# Mutations in a nanobody designed against a RelE/ParE family toxin

Target, a type II toxin-antitoxin system RelE/ParE family toxin: MRTIVFTPDAHDDIDTAHHWYEQRRAGLGATFESAIEAALAQVQRAPERLPLTVEPFRRVAVRRFPHHIYYRFDAQRIVVLLVFRTAQDPAKALGRLSAH

Starting nanobody (both chains are numbered sequentially, without an antibody scheme): QVQLVESGGGLVQPGRSLRLSCAASGYKGRILFDAWYRQAPGKQRELVASILFLGTAAYADSVKGRFTISRDNGKNTVYLQMNSLKPEDTAVYYCNVGIEDYWGQGTQVTVSS

Structure prediction before any mutation:
Amino acid sequence: MRTIVFTPDAHDDIDTAHHWYEQRRAGLGATFESAIEAALAQVQRAPERLPLTVEPFRRVAVRRFPHHIYYRFDAQRIVVLLVFRTAQDPAKALGRLSAH
Amino acid sequence: QVQLVESGGGLVQPGRSLRLSCAASGYKGRILFDAWYRQAPGKQRELVASILFLGTAAYADSVKGRFTISRDNGKNTVYLQMNSLKPEDTAVYYCNVGIEDYWGQGTQVTVSS
Repeated sequence: MRTIVFTPDAHDDIDTAHHWYEQRRAGLGATFESAIEAALAQVQRAPERLPLTVEPFRRVAVRRFPHHIYYRFDAQRIVVLLVFRTAQDPAKALGRLSAH
Repeated sequence: QVQLVESGGGLVQPGRSLRLSCAASGYKGRILFDAWYRQAPGKQRELVASILFLGTAAYADSVKGRFTISRDNGKNTVYLQMNSLKPEDTAVYYCNVGIEDYWGQGTQVTVSS
């Protein structure tokens, strides 16, 4: 069983998205975070089965929301690097990942 | 600054129960992941139980069915209910909130006749 660690960027991404969804509708931020939890449980079960973005970075879709979770892993840990909207420029995602 | 304070450890006989607490302060935003680790003398620290913000929990095989992790979001506190304790559960127990290198001082659990 691997531990999950969030970078400050990933934390900020989740908080920003949560606030945005809550401003649209009360409770939608909680629904978004439930989808985040389901995606992270999927990663924790089999982190190697999800698509590579650029080695060693992988991603998982957040079901029903326009977001991907970007992560890397080793034998002990899953490190969540970004939670990024799918409509954003892919070069922005790669730029943020390279800082990691 | 993030601060973590573990409590609830002690000396108990086999078969007894303990409840550990981890109080967190100094966070910006919400805690998304909480975990309990333990370290026995001469061994590496191991993950015992983890819980995500909305309650999705995972357990090490050695504690499944005996230990339950839970959290109180209103108090920023995570708990580990440890039932049917065994001598091999003897360790210092640490909590972590999914941020690298933030660890509390730990709380000693000793299970012995």

All structures and effects on binding described here are computational predictions that have not been checked by experiment.

## Design 1: serine in place of Gly29

Serine in place of Gly29, in the nanobody's CDR1, is predicted to be neutral. The glycine only grazes target Asp15, and the serine makes an equally marginal contact with target His11. Elsewhere, binder Leu47 gains a contact with target Arg2. The new hydroxyl finds no hydrogen-bond partner on the toxin, which may be why it adds nothing. The starting nanobody remains the incumbent, the best design so far.

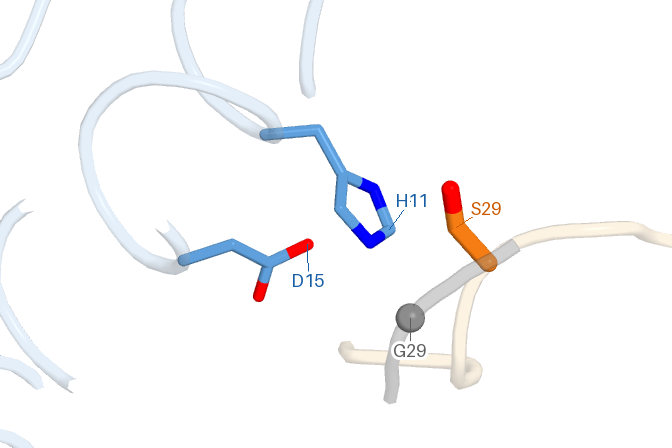
Serine in place of Gly29 beside target His11 and Asp15, with the old side chain gray, the new one orange and target residues blue. Each close-up shows one of several predicted models, with close polar atoms joined by dashes; a bond that most other predictions lack is treated as absent in the text.

## Design 2: arginine in place of Gly55

With arginine in place of Gly55 in CDR2, predicted binding is essentially unchanged. Whereas the glycine hardly reaches target Glu37, the arginine forms a salt bridge with it and a hydrogen bond to target Ser34. Packing is redistributed as well. Binder Tyr37, Leu52 and Phe53 gain contacts with target Thr3, Phe6 and Glu37, respectively, while binder Leu32, Phe33 and Leu54 lose theirs with Phe6, Thr3 and Ser34. The gains and losses may cancel, and Gly55 is retained.

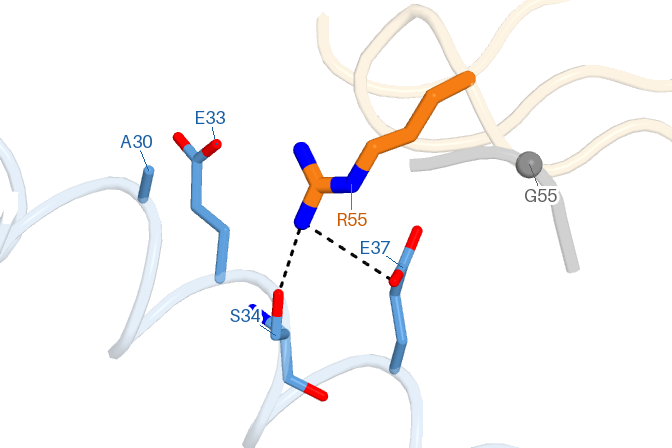
Arginine in place of Gly55, with target Ala30, Glu33, Ser34 and Glu37.

## Design 3: glutamine in place of Arg30

Glutamine in place of Arg30 in CDR1 is predicted to be deleterious. In the incumbent, the arginine forms a salt bridge with Glu33 on a target helix, whereas the variant cannot be placed reliably on the toxin. Glutamine is shorter and uncharged, so loss of the ion pair is a plausible cause. Arg30 stays.

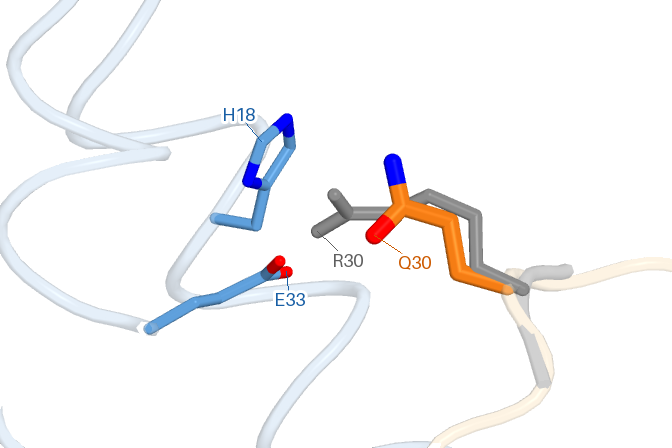
Glutamine in place of Arg30, with target His18 and Glu33.

## Design 4: valine in place of Ala58

The design with valine in place of Ala58, in CDR2, ranks lower than the incumbent. The alanine lies at the edge of contact with target Met1 and Gln44, and with valine the binding mode becomes uncertain. A side chain that branches close to the backbone may be hard to accommodate here, although the faint original contacts do not establish this. The mutation is discarded.

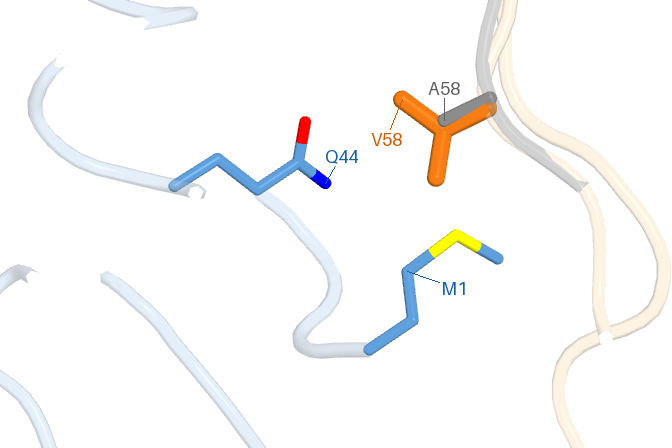
Valine in place of Ala58, overlaid on the earlier design's pose, with target Met1 and Gln44.

## Design 5: arginine in place of Phe53

Arginine in place of Phe53 in CDR2 improves predicted binding. The phenylalanine contributes a backbone hydrogen bond to target Glu37, but its ring has no evident partner. Arginine preserves that bond and adds a salt bridge with target Glu33. These glutamates lie one helical turn apart, and a long, positively charged side chain probably suits this acidic surface better than an aromatic ring does. This design becomes the incumbent.

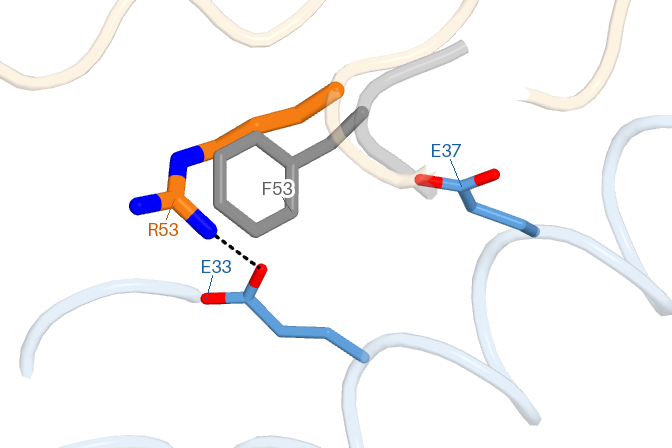
Arginine in place of Phe53, with target Glu33 and Glu37.

## Design 6: arginine in place of Leu54

Arginine in place of the adjacent Leu54 is predicted to be strongly deleterious. The leucine rests against target Glu33, Ser34 and Glu37, and its backbone hydrogen-bonds to Glu37. The variant yields no dependable model of the complex. Although the nearby glutamates might seem to invite another positive charge, the mutation is unfavorable in this sequence background, for reasons the contacts do not reveal. The incumbent keeps Leu54.

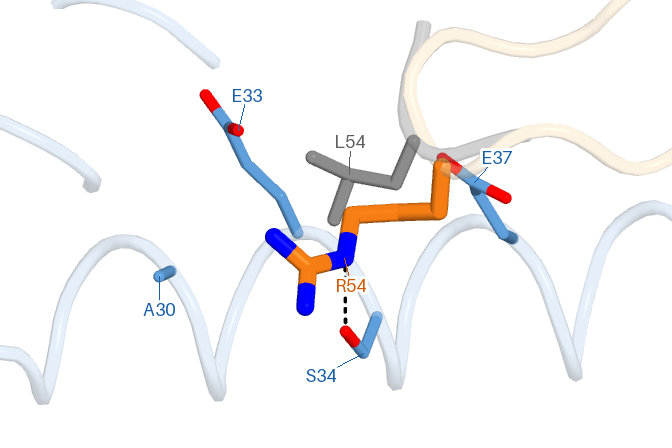
Arginine in place of Leu54, with target Ala30, Glu33, Ser34 and Glu37.

## Design 7: tyrosine in place of Leu52

Tyrosine in place of Leu52 in CDR2 leaves the ranking about the same. The leucine lies against target Glu37 and Leu40. Tyrosine keeps both contacts, reaches target Ile4, and forms hydrogen bonds to Gln44 and the backbone of Ala41. At the same time, CDR1 loses the salt bridge that Arg30 makes with target Asp15 in the incumbent, along with the packing of Leu32 against target His11 and of Phe33 against target Phe6. The larger ring appears to fit at the expense of the neighboring loop, and it is not adopted.

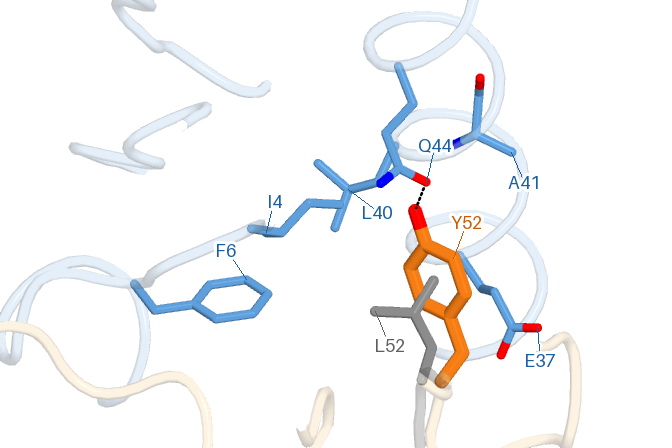
Tyrosine in place of Leu52, with target Ile4, Phe6, Glu37, Leu40, Ala41 and Gln44.

## Design 8: serine in place of Leu52, histidine in place of Arg53, isoleucine in place of Gly98

Combining serine in place of Leu52, histidine in place of Arg53 and isoleucine in place of Gly98 greatly reduces predicted binding. In the incumbent, Leu52 contacts target Glu37 and Leu40, Arg53 engages Glu33 and Glu37, and Gly98 in CDR3 makes a main-chain hydrogen bond with the backbone of target Phe6. No well-defined pose is obtained for the variant. Serine offers less nonpolar surface, histidine is a poor substitute in a salt bridge, and isoleucine could crowd the backbone pairing. Their effects cannot be separated, and none is carried forward.

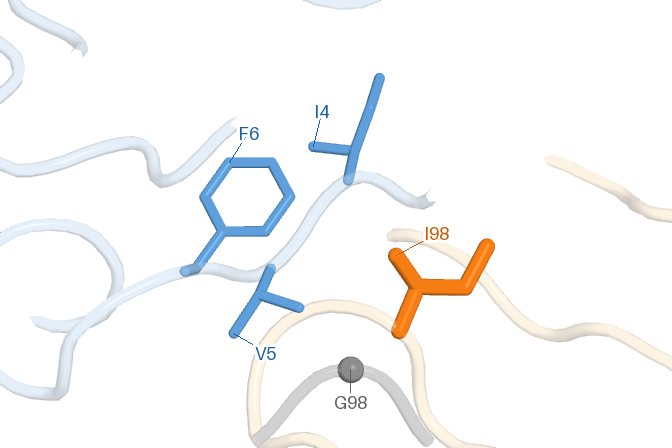
Isoleucine in place of Gly98, with target Ile4, Val5 and Phe6.

## Design 9: lysine in place of Arg30

Lysine in place of Arg30 ranks lower. In the current incumbent, this CDR1 arginine forms salt bridges with both Asp15 and Glu33 of the target and leans against His18. With lysine, the nanobody's placement is unresolved. Since glutamine is also unfavorable, the site seems to require more than polarity or positive charge, perhaps the broad guanidinium group that can span two carboxylates. Arg30 is again retained.

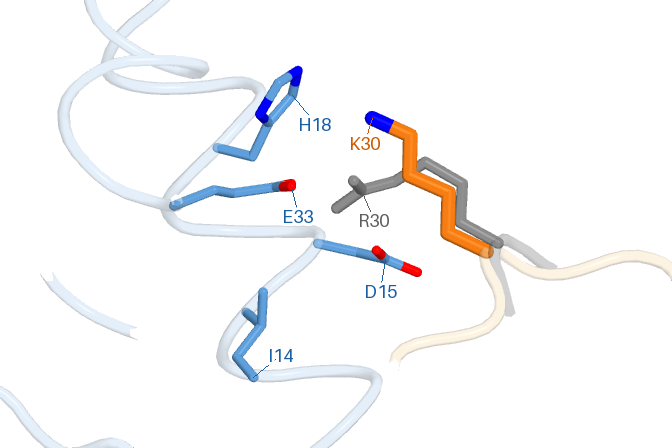
Lysine in place of Arg30, overlaid on the earlier design's pose, with target Ile14, Asp15, His18 and Glu33.

## Design 10: tyrosine in place of Gly55

With tyrosine in place of Gly55, predicted binding is sharply reduced. The glycine just brushes target Glu37, and the variant has no trustworthy bound arrangement. Size alone is an unlikely explanation, because arginine is tolerated here in Design 2. A rigid ring may be unable to adapt to the helix surface as a flexible, charged side chain can. The incumbent is unchanged.

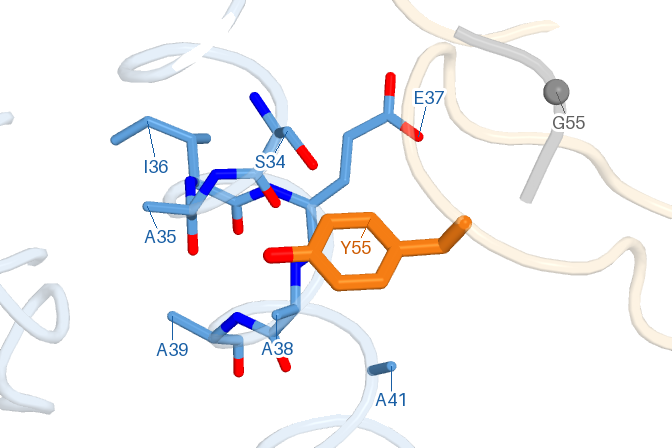
Tyrosine in place of Gly55, overlaid on the earlier design's pose, with target residues Ser34 through Ala39 and Ala41.

## Design 11: threonine in place of Tyr27, isoleucine in place of Ala58, methionine in place of Tyr59

Threonine in place of Tyr27 in CDR1, together with isoleucine in place of Ala58 and methionine in place of Tyr59 in CDR2, is predicted to be deleterious. Tyr27 and Tyr59 lightly touch target His11 and Met1, respectively, and neither replacement holds a consistent contact. Ile58 keeps the alanine's contact with Met1 and extends to target Ala41, while binder Thr56 gains packing against Glu37. Isoleucine shares the branching of the unfavorable valine at position 58, but the decline cannot be assigned to any one mutation. All three are discarded.

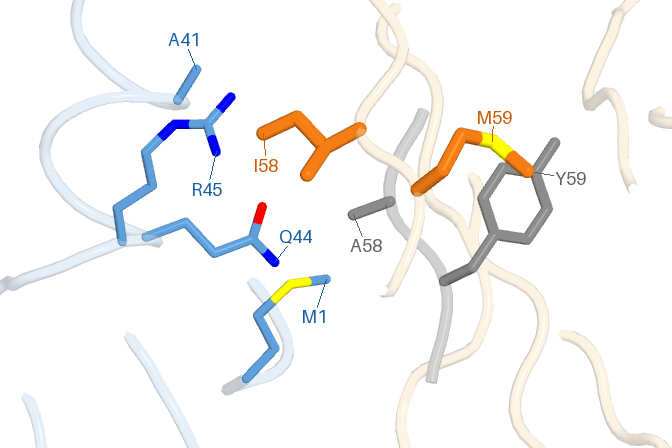
Isoleucine in place of Ala58 and methionine in place of Tyr59, with target Met1, Ala41, Gln44 and Arg45.

## Design 12: leucine in place of Ser50

The design carrying leucine in place of Ser50, in CDR2, ranks far lower. The serine makes only glancing contact with target Met1 and Gln44, yet its replacement leaves the pose in doubt. Leucine may be too bulky for the space or may disturb the loop, which suggests that a lightly contacting residue does not always mark room to grow. Ser50 is kept.

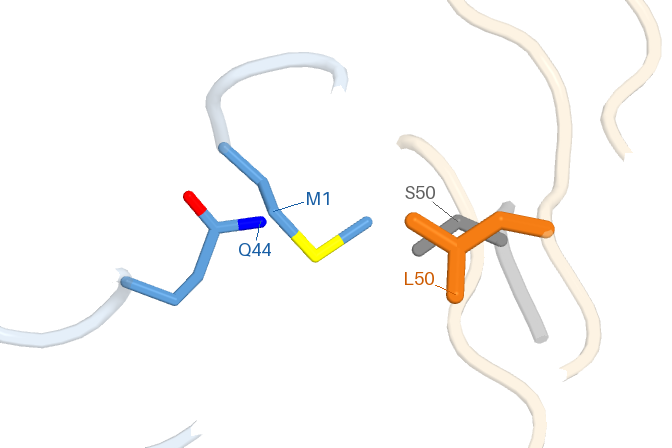
Leucine in place of Ser50, with target Met1 and Gln44.

## Design 13: tyrosine in place of Phe33

Tyrosine in place of Phe33 in CDR1 is predicted to be beneficial. The phenylalanine lies across Thr3, Ile4 and Phe6 of the target's N-terminal strand. Tyrosine maintains this packing and adds hydrogen bonds to Thr3 and the backbone of Ile4, so the hydroxyl appears well suited to the strand's polar groups.

Binder Leu52 also gains contact with target Phe6, and binder Thr56 adds packing and a backbone hydrogen bond at Glu37. Binder Leu32 loses contact with target Ile14, and Arg53 loses its salt bridge with Glu33. The balance is favorable, making this design the incumbent.

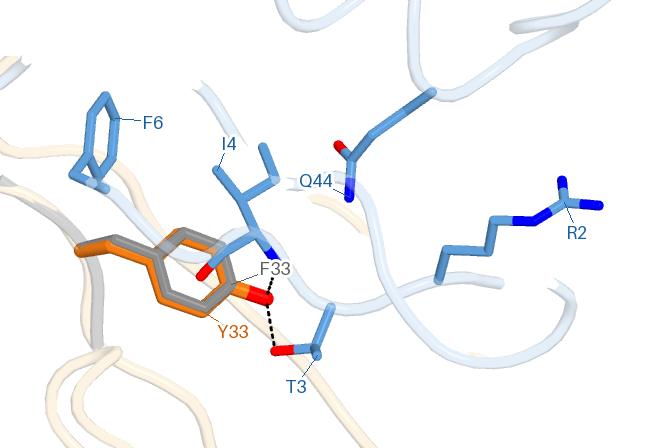
Tyrosine in place of Phe33, with target Arg2, Thr3, Ile4, Phe6 and Gln44.

## Design 14: serine in place of Asp34, arginine in place of Leu54, aspartate in place of Ile99

Serine in place of Asp34 in CDR1, arginine in place of Leu54 in CDR2 and aspartate in place of Ile99 in CDR3 together improve predicted binding by a large margin. Binder positions 34 and 99 have no persistent target contact before or after mutation. Arg54 retains the leucine's packing against target Glu33, Ser34 and Glu37 and its backbone hydrogen bond to Glu37, and it additionally reaches Ala30. Binder Tyr33 loses its hydrogen bond to Thr3.

These modest changes do not account for so large a gain. Arg54 alone is strongly unfavorable in Design 6, which also lacks Tyr33, so its effect may depend on the surrounding sequence. The other two mutations might act through loop shape or charge distribution, but no variant isolates them. All three pass into the new incumbent.

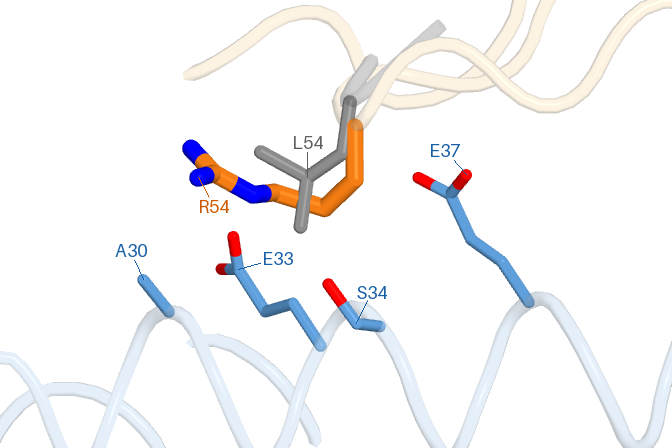
Arginine in place of Leu54, with target Ala30, Glu33, Ser34 and Glu37.

## Design 15: leucine in place of Tyr33

Predicted binding drops steeply with leucine in place of Tyr33. The tyrosine covers target Thr3, Ile4 and Phe6, whereas the leucine contacts His11 instead and the nanobody shifts on the toxin. Framework Tyr37 loses its hydrogen bond to target Thr3, and CDR3 Glu100 loses its salt bridge with target Arg77. Because both phenylalanine and tyrosine sit on the strand, an aromatic ring here probably helps to fix the whole orientation. Tyr33 is retained.

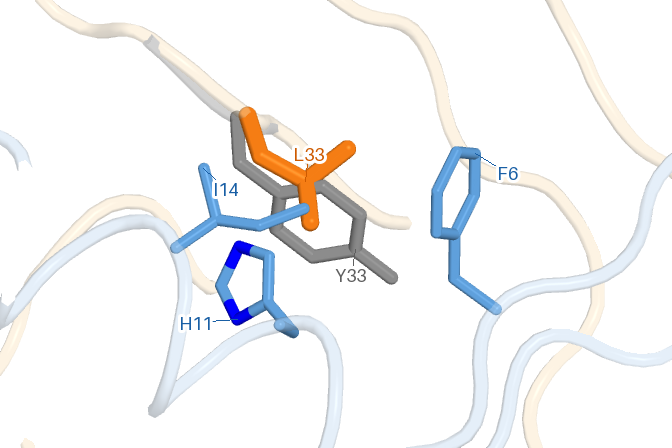
Leucine in place of Tyr33, with the old binder overlaid on the new pose and target Phe6, His11 and Ile14 drawn.

## Design 16: threonine in place of Ala58

Threonine in place of Ala58 reduces predicted binding. The alanine only skims target Met1 and Gln44, while threonine packs against the former and hydrogen-bonds to the latter. These added contacts do not explain the decline. Valine, isoleucine and threonine all branch at the β-carbon and all occur here in lower-ranking designs, which hints that this shape is unsuitable, although isoleucine is tested only in combination. Ala58 stays.

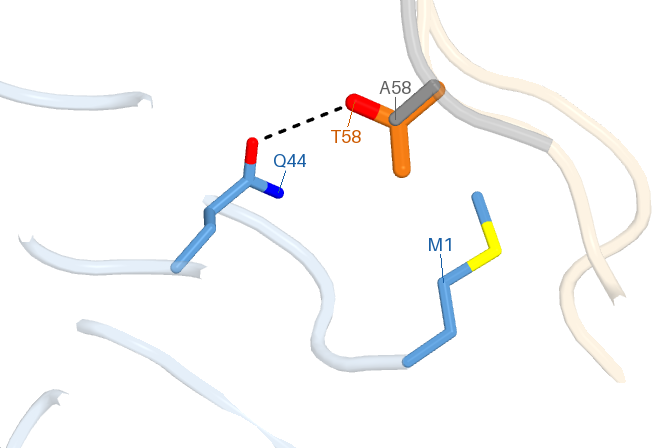
Threonine in place of Ala58, with target Met1 and Gln44.

## The best design and the target's preferences

Design 14 is the best overall, ranking far above the starting nanobody with a confidently predicted interface. It differs from the start by Tyr33, Ser34, Arg53, Arg54 and Asp99.

Final sequence: QVQLVESGGGLVQPGRSLRLSCAASGYKGRILYSAWYRQAPGKQRELVASILRRGTAAYADSVKGRFTISRDNGKNTVYLQMNSLKPEDTAVYYCNVGDEDYWGQGTQVTVSS

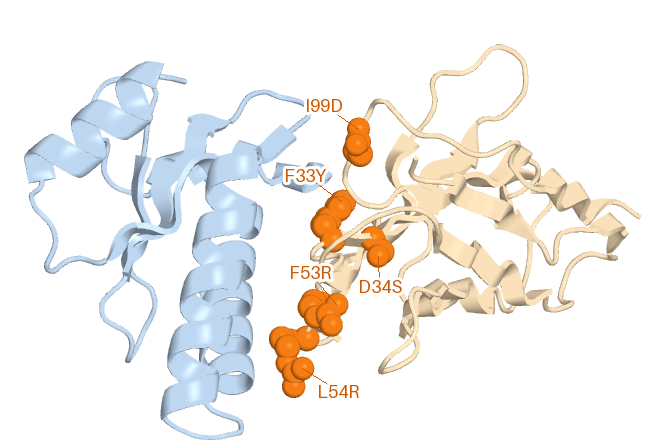
The final complex, with the target pale blue, the binder pale orange and side chains that differ from the start shown as orange spheres.

Along the toxin's N-terminal strand, the predictions favor an aromatic residue at binder position 33, preferably tyrosine, over target Thr3, Ile4 and Phe6. Nonpolar binder residues surround it: Leu32 against Phe6 and His11, Leu47 against Met1 and Thr3, and Leu52 against Phe6, Glu37 and Leu40. Binder Tyr37 hydrogen-bonds to Thr3, and Glu100 supplies a negative charge for target Arg77.

On the acidic helical surface, the predictions favor arginine at binder position 30, bridging target Asp15 and Glu33. Target Glu37 anchors CDR2 through hydrogen bonds with the backbone of binder residues 53 to 56 and the side chain of Thr56. Arginine is preferred to phenylalanine at position 53, although its salt bridge does not persist in the final model. Arg54 is supported only in the company of Tyr33, Ser34 and Asp99.

Near target Met1 and Gln44, the small binder residues Ser50 and Ala58 are favored. The predictions argue against leucine at binder positions 33 and 50, glutamine or lysine at 30, tyrosine at 55 and β-branched residues at 58. They also give no reason to add contacts for their own sake, since the extra interactions of Tyr52, Arg55 and Thr58 bring no predicted improvement.